Designing a minibinder for a multicopper oxidase domain

An arginine stood out on the surface of the target, a multicopper oxidase domain-containing protein from Bacteroidota. It sat just past a glycine-containing loop, offering a positive charge and a long arm to pack against, in a site made largely of strands and hydrophobic side chains.

The target sequence was: MSESDKILIKQGENIRIILTNNSMMRHPMHLHGHFFRTLNGQGEYAPLKTVLDIMPMETDTIEFHASEKYGDWYFHCHILYHMMSGMGRIFSYENTPANP

The 65-residue starting binder was: PSPSERLIVIQIDPDGDPFMVGISSETDEIQIVVEPVDDPERRRRLIERARRVAEEILERRRRAR

The two are predicted to dock like this:
Amino acid sequence: MSESDKILIKQGENIRIILTNNSMMRHPMHLHGHFFRTLNGQGEYAPLKTVLDIMPMETDTIEFHASEKYGDWYFHCHILYHMMSGMGRIFSYENTPANP
Amino acid sequence: PSPSERLIVIQIDPDGDPFMVGISSETDEIQIVVEPVDDPERRRRLIERARRVAEEILERRRRAR
């Protein structure tokens, strides 16, 4: 197993996220640069979203296509206090050029 | 041939400290991403939970129907 502060993804992958909120607060989770769908049985009818409001004790599964060529893209709680406390992660495309 | 897929599990714990486990469908490679928490004990607990989640997911994938 390896540890890192970024989640590595590759262009062309389908990224499936199983998200569980084990806390007593709702968390509106925002994904930058991509649209996702909730996997809820609606298939192609599921609306495209950039924010998922996950309620206390809820588990949701979402999926997006890793469509970009380069970059680091945030996935974070939209509540500012939570974001500043580190409730977020970065999806980083492999082969992203090092940029100062 | 199957399209490439990456499964990521994200858990927000009761104290609001998220951790993530990424697993490549092609290699079963595991990525553990934990909150950058200043408290070493909290960080250790998060890593331990993430490790247990990762092991459980790998076991389930190996038994996939």
């Amino acid at each position: 197993m390896s540890e890192s502060d970024k989640i590595l993804i590759k262009q062309g992958e389908n990224i499936r996220i199983i998200l569980t909120n084990n806390s007593m607060m709702r968390h509106p989770m925002h994904l930058h640069g991509h649209f996702f769908r909730t996997l809820n049985g609606q298939g192609e009818y599921a609306p495209l979203k950039t924010v998922l409001d996950i309620m206390p004790m809820e588990t949701d599964t979402i999926e997006f296509h890793a469509s970009e060529k380069y970059g680091d893209w945030y996935f974070h709680c939209h509540i500012l206090y939570h974001m500043m406390s580190g409730m977020g992660r970065i999806f980083s495309y492999e082969n992203t050029p090092a940029n100062p | 041939p199957s399209p490439s897929e990456r499964l990521i599990v994200i858990q927000i714990d009761p104290d609001g400290d998220p951790f993530m486990v990424g697993i490549s469908s092609e290699t079963d490679e595991i990525q553990i991403v934990v909150e950058p928490v200043d408290d070493p004990e909290r960080r250790r607990r998060l890593i331990e939970r993430a490790r247990r989640v990762a092991e459980e997911i790998l076991e389930r994938r190996r038994r996939a129907r």

All structures and outcomes here came from computation, and none was checked by experiment.

The binder's first strand paired with the target through backbone hydrogen bonds, with R6, I8, I10 and I12 running along target residues N14 to N22. Its second strand touched target I7 and M87, and its third reached the arginine, target R89. Each candidate was built on the reference, meaning the best design so far, and its replacements were kept only if it beat that design. Residues below belong to the binder unless marked as the target's.

1. Candidate I12Q/P14T/A54W was predicted to underperform the reference. I12 had packed against target H27 and M87 while pairing with target T20 and N22, and P14 had rested on target N22. A54, in the helix, had no steady contact. The candidate could not be placed reliably, so its own contacts were unknown. Polar glutamine may have suited the I12 pocket poorly, though either of the other replacements could have contributed.

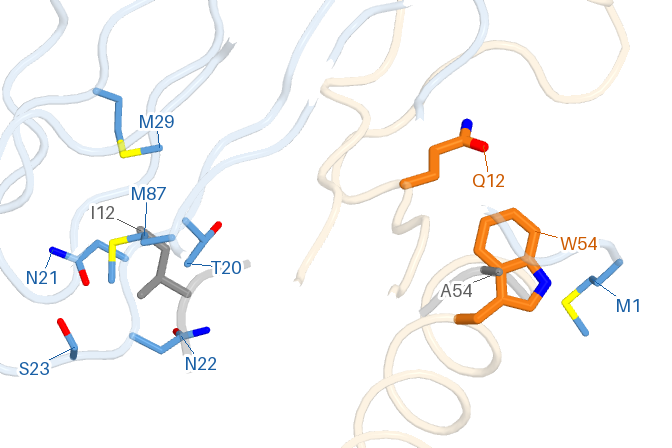
I12Q and A54W laid onto the reference pose near target M1, T20, N22 and M87, with old side chains in gray, new ones in orange and target residues in blue. In every panel, a dashed line is a polar contact in that particular model; a bond that most other predictions lack is treated as absent in the text.

2. With Q31M/V33D/E35W, the complex was predicted to form about as readily as before. The salt bridge to target R89 moved from E35 to D33, which gave up the valine's packing on target D5 and R89. W35 spread across target G86 through R89, and M31 settled against target I7. Elsewhere, R6 lost some packing and Q11 lost its hydrogen bond to target N22. Gains and losses apparently balanced, and the reference stayed.

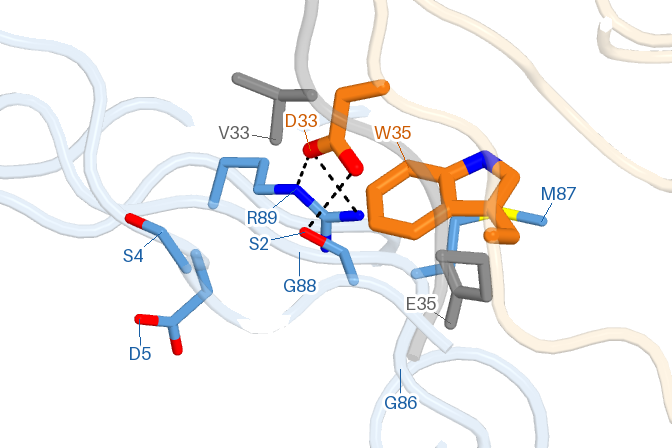
E35W and V33D with target D5, G86, M87, G88 and R89.

3. For I8L/V33R, the computed verdict was worse binding. I8 had fitted among target I7, I15 and F91, and V33 had lain against target D5 and R89. No dependable pose emerged. Leucine lacks the branching near the backbone that makes isoleucine comfortable in a strand, and R33 would have brought a positive charge toward target R89. Either could have been responsible.

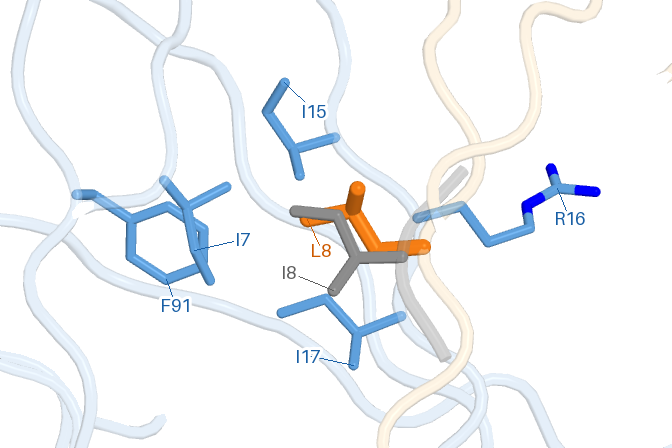
I8L with target I7, I15, I17 and F91.

4. The predicted effect of R6E/I47A on binding was strongly negative. R6 had formed a salt bridge with target E13, hydrogen-bonded to the backbone of target L8 and packed on target I9 and I15, whereas I47 only grazed target E3. The new binding mode was unresolved. Reversing the charge beside target E13 was the likeliest cause, although I47A was not tested alone.

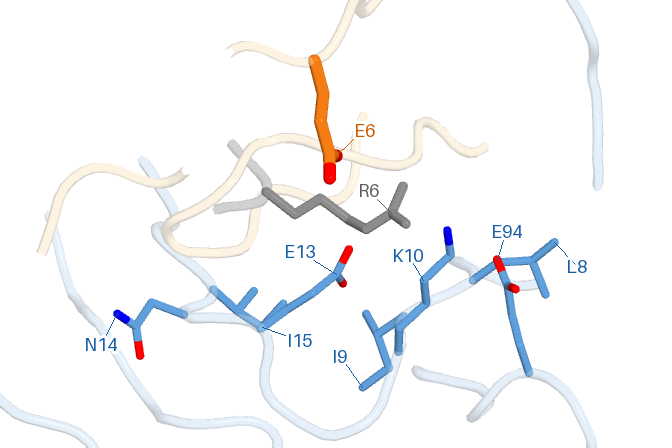
R6E laid onto the reference pose beside target L8, I9, E13 and I15.

5. L7I/Q11E/Q31E was flagged in the modeling as a possible affinity loss. L7 had packed on target R16 and I18, Q11 had hydrogen-bonded to target N22, and Q31 had brushed target I7 and L8. The candidate found no convincing position on the target. Reshaping one contact and adding negative charge at the others might each have mattered, but the old contacts singled out no cause.

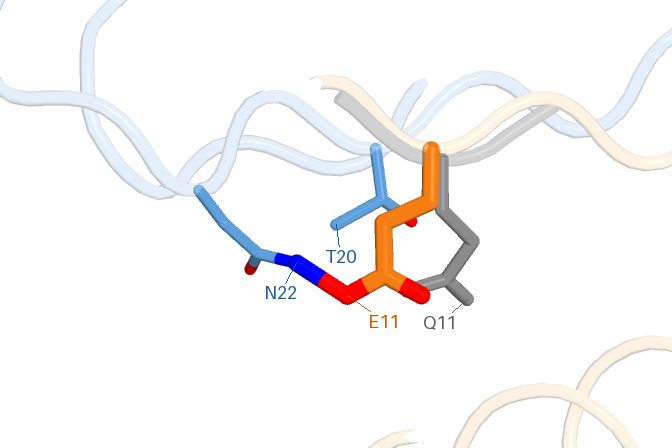
Q11E with target T20 and N22.

6. When I8Y/I32N was modeled, it appeared to impair binding, and the pose became uncertain. Tyrosine was plausibly too bulky and polar for the space I8 had filled among target I7, I15 and F91. I32 had no steady target contact, but asparagine is a poor strand former and may have unsettled the binder's own sheet.

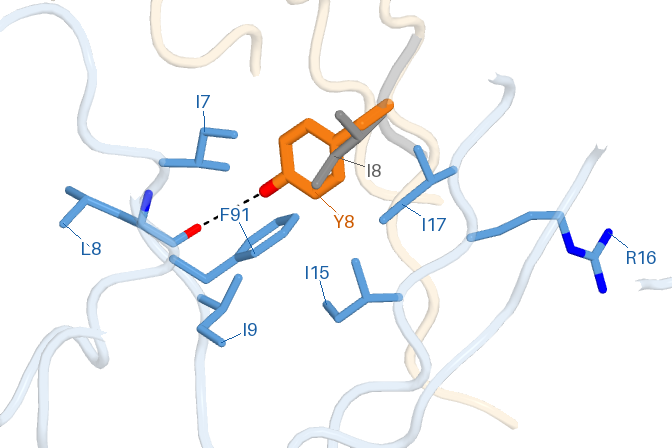
I8Y with target I7, I9, I15 and F91.

7. D13N/E26Q/Q31K fell short of the reference in the predictions. D13 had only skimmed target N22 and S23, Q31 had lightly touched target I7 and L8, and E26 had no steady partner. All three replacements shifted the binder's charge in the positive direction. No trustworthy pose resulted, and such sparse contacts did not explain why.

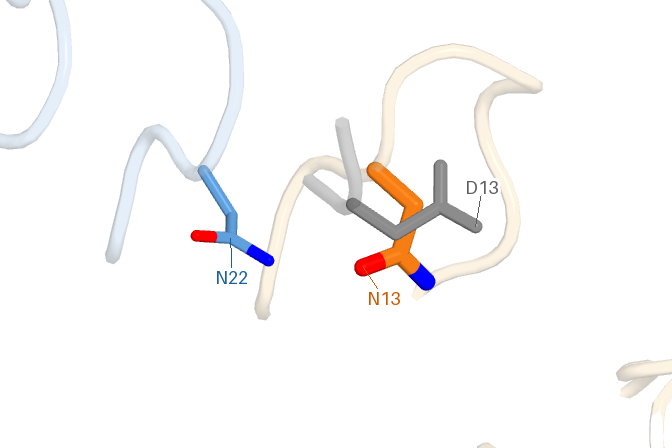
D13N next to target N22.

8. With I10T/M20A/E29D, the complex was expected to form far less readily. I10 had packed against target I17, L19 and F75 in the middle of the paired strand, and M20 had covered target I7. E29 had no lasting contact. The candidate's placement was unreliable, perhaps because threonine and alanine both took hydrophobic bulk away from a greasy surface.

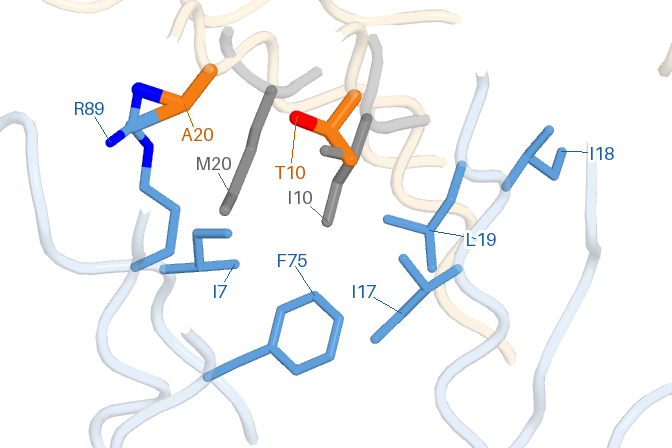
I10T and M20A with target I7, I17, L19, F75 and R89.

9. The computed verdict on I10V/I30V/Q31M was much worse binding, with no credible pose. I30 had made no steady target contact, and Q31M had already appeared in a candidate that matched the reference. That pointed tentatively to position 10, where valine kept isoleucine's branching but was one carbon smaller and may no longer have filled the space against target I17, L19 and F75.

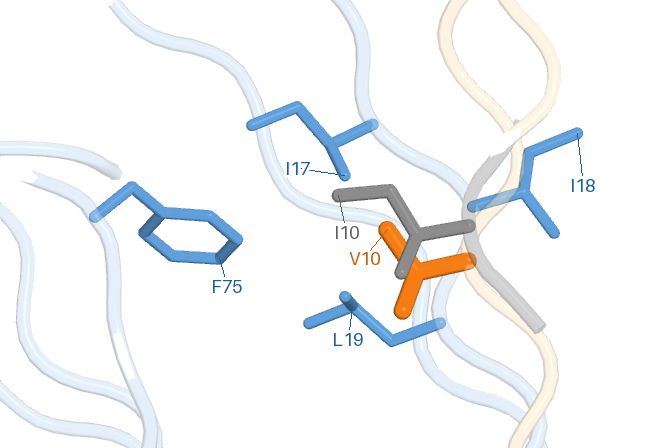
I10V with target I17, L19 and F75.

10. E5D/V9L/P14I had a negative effect on predicted binding. E5 had formed a salt bridge with target R16 while lying near the like-charged target E63. V9 had packed on target I18, and P14 on target N22. With no reliable pose to inspect, the cause stayed open: leucine may have weakened the strand, or losing proline may have loosened the loop after it.

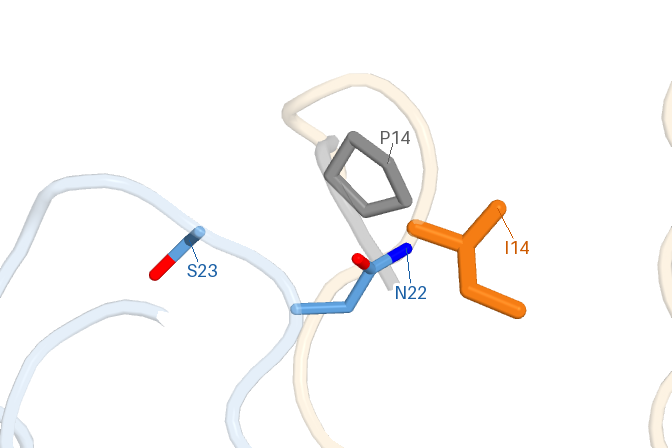
P14I with target N22 and S23.

11. V9T/I10V/D13P raised a flag for a large predicted loss of affinity and could not be positioned with confidence. Threonine put a hydroxyl where V9 had met target I18. Proline removed a backbone hydrogen-bond donor at the end of the strand, near target N22. Position 10 was again made smaller, and every candidate with that kind of change had fared very badly, though always alongside other replacements.

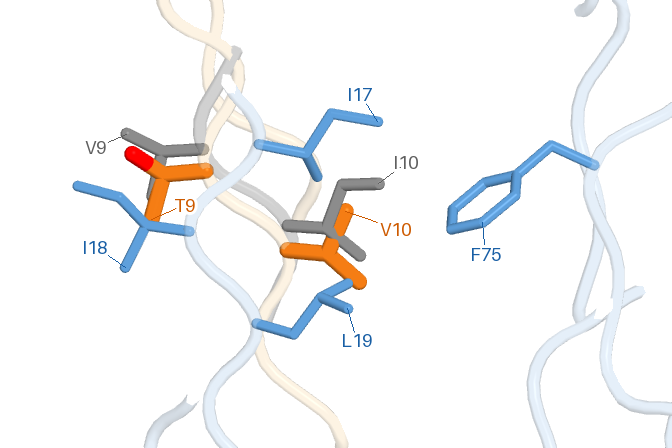
I10V and V9T with target I17, I18, L19 and F75.

12. In the model, P18I/E55Y appeared to enhance binding greatly, and it became the reference. The contacts did not explain the gain. P18 had packed on target M87, whereas I18 only grazed target R89, and position 55 had no steady contact before or after. V33 gained packing on target I7, but the bond from Q11 to target N22 and the salt bridge from E35 to target R89 disappeared. Isoleucine in place of proline may have made the second strand more regular, though the share due to each replacement was unknown.

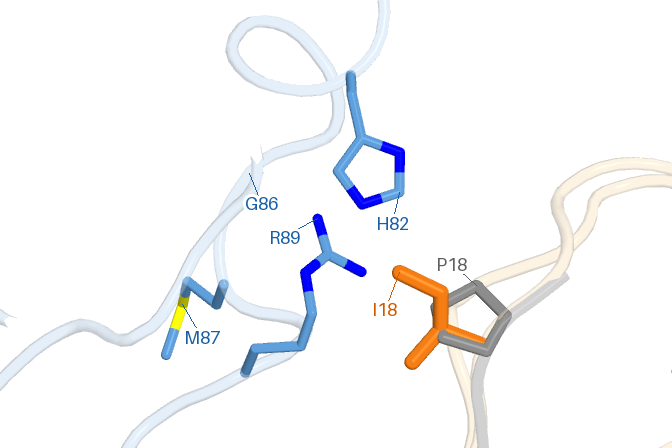
P18I with target H82, G86, M87 and R89.

13. S2P/P14E was predicted to roughly match the reference and was not kept. Position 2 had no steady contact either way, and E14 skimmed target N22 and S23 just as P14 had. E5 lost both its salt bridge to target R16 and its unfavorable closeness to target E63, which may have offset each other. Proline was evidently not essential at position 14 in this background.

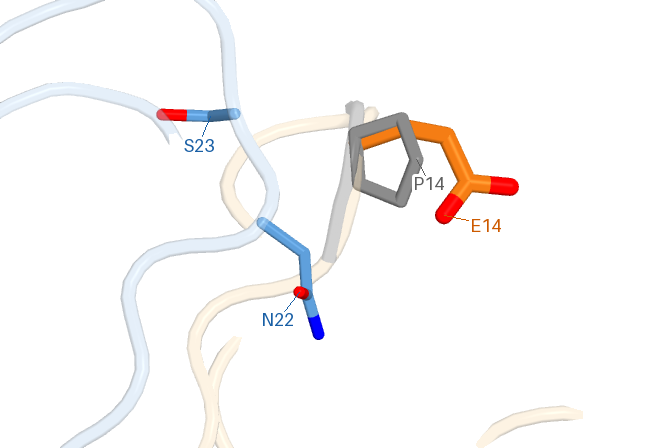
P14E with target N22 and S23.

14. With Q11I/M20R, the modeled complex formed far less readily, and no firm pose was found. By then Q11 made only glancing contact with target T20 and N22, while M20 packed on both target I7 and R89. Arginine would have placed a positive charge between a hydrophobic side chain and another arginine, making M20R the more likely source of the loss.

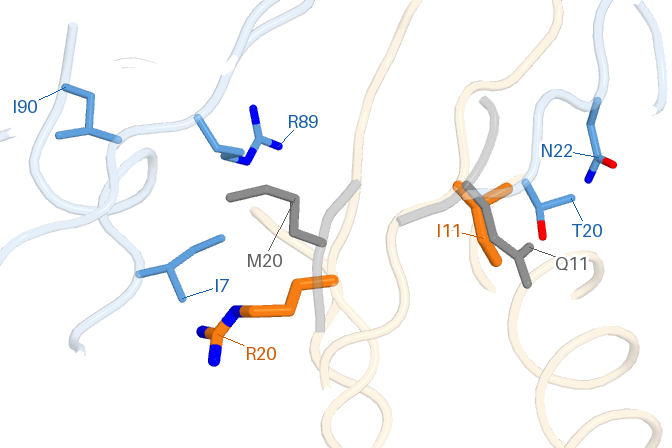
M20R and Q11I with target I7, T20, N22 and R89.

15. For S4P/R6L/E35S, the computed verdict was improved binding, and all three replacements were carried forward. L6 kept the backbone pairing with target N14 and R16 and the packing on target I9 and I15, but gave up the salt bridge to target E13 and the bond to target L8. P4 packed on target R16. The backbone bond to target N14 passed from S4 to E5, which now lay against target E13, away from target R16 and E63. S35, like E35, made only faint contact. The salt bridge at position 6 was thus dispensable, suggesting that R6E had suffered more from repulsion than from losing it.

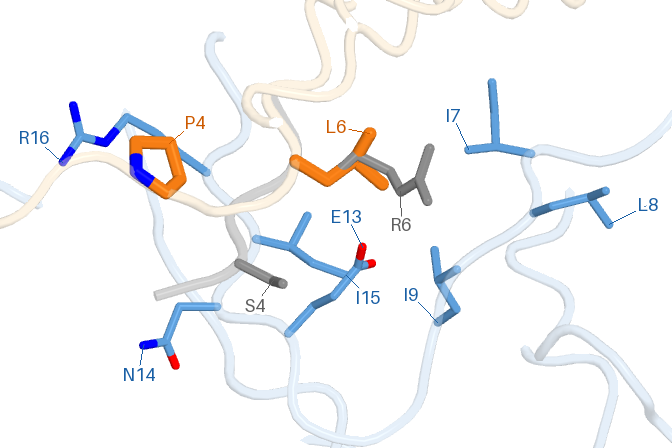
R6L and S4P with target I9, E13, N14, I15 and R16.

16. The expected effect of E5N/Q31M/V34L on binding was negative. N5 preserved the contacts of E5. M31 still packed on target I7 and L8, but could not make the hydrogen bond that Q31 had by then formed to the backbone of target L8. L34 lost the backbone bond from V34 to target R89. Those losses may have outweighed the packing that I18 gained on target M87.

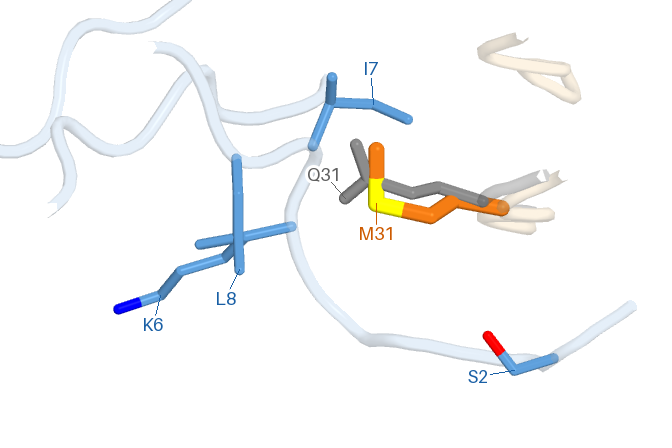
Q31M with target S2, K6, I7 and L8.

17. S2P/I8V/M20F was flagged as a possible gain in predicted affinity and became the reference. F20 kept the methionine's contacts with target I7 and R89 and extended to target F75, G88 and F91. V8 retained its backbone pairing and its packing on target F91, but let go of target I7, I15 and I17. P2 kept the serine's backbone bond to target R16. Elsewhere, I18 gained packing on target M87 and V34 lost its bond to target R89. The aromatic ring probably filled the hydrophobic patch better, perhaps using room left by the smaller valine, although neither replacement was isolated.

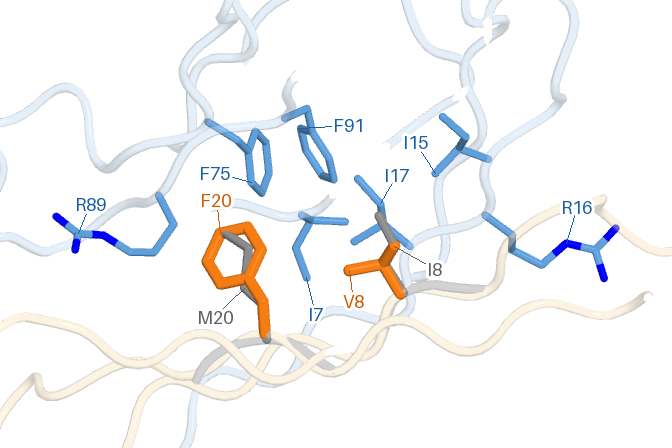
I8V and M20F with target I7, I15, I17, F75, R89 and F91.

That last candidate was the best overall, carrying S2P/S4P/R6L/I8V/P18I/M20F/E35S/E55Y. It was predicted to bind far better than the starting design, with a confidently modeled interface. Its sequence was: PPPPELLVVIQIDPDGDIFFVGISSETDEIQIVVSPVDDPERRRRLIERARRVAYEILERRRRAR

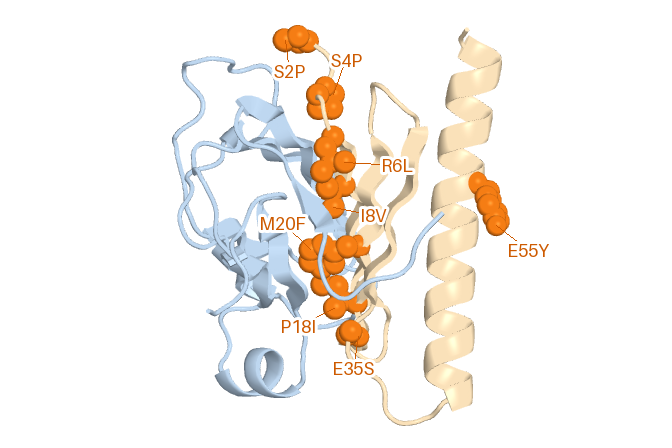
The whole final complex, with the target in pale blue, the binder in pale orange and side chains that differ from the start as orange spheres.

What the predictions favored for this target was a paired strand backed by hydrophobic side chains. Binder positions 6, 8, 10 and 12 carried the pairing along target N14 to N22. The preferred residues were leucine at 6, a beta-branched valine or isoleucine at 8, and isoleucine at 10 and 12. On the second strand, the best design had isoleucine at 18 against target M87 and an aromatic ring at 20 among target I7, F75, R89 and F91. Q31 and V33 added contacts around target I7 and L8, while I30, I32, R51 and Y55 met target M1.

The predictions argued against shrinking position 10, putting leucine or tyrosine at 8, placing a small or positively charged residue at 20, and bringing like charges toward target E13 or R89. Because replacements always came in groups, these preferences remained inferences. The starting salt bridges all proved expendable in the models, and even target R89 ended up serving as a surface to pack against.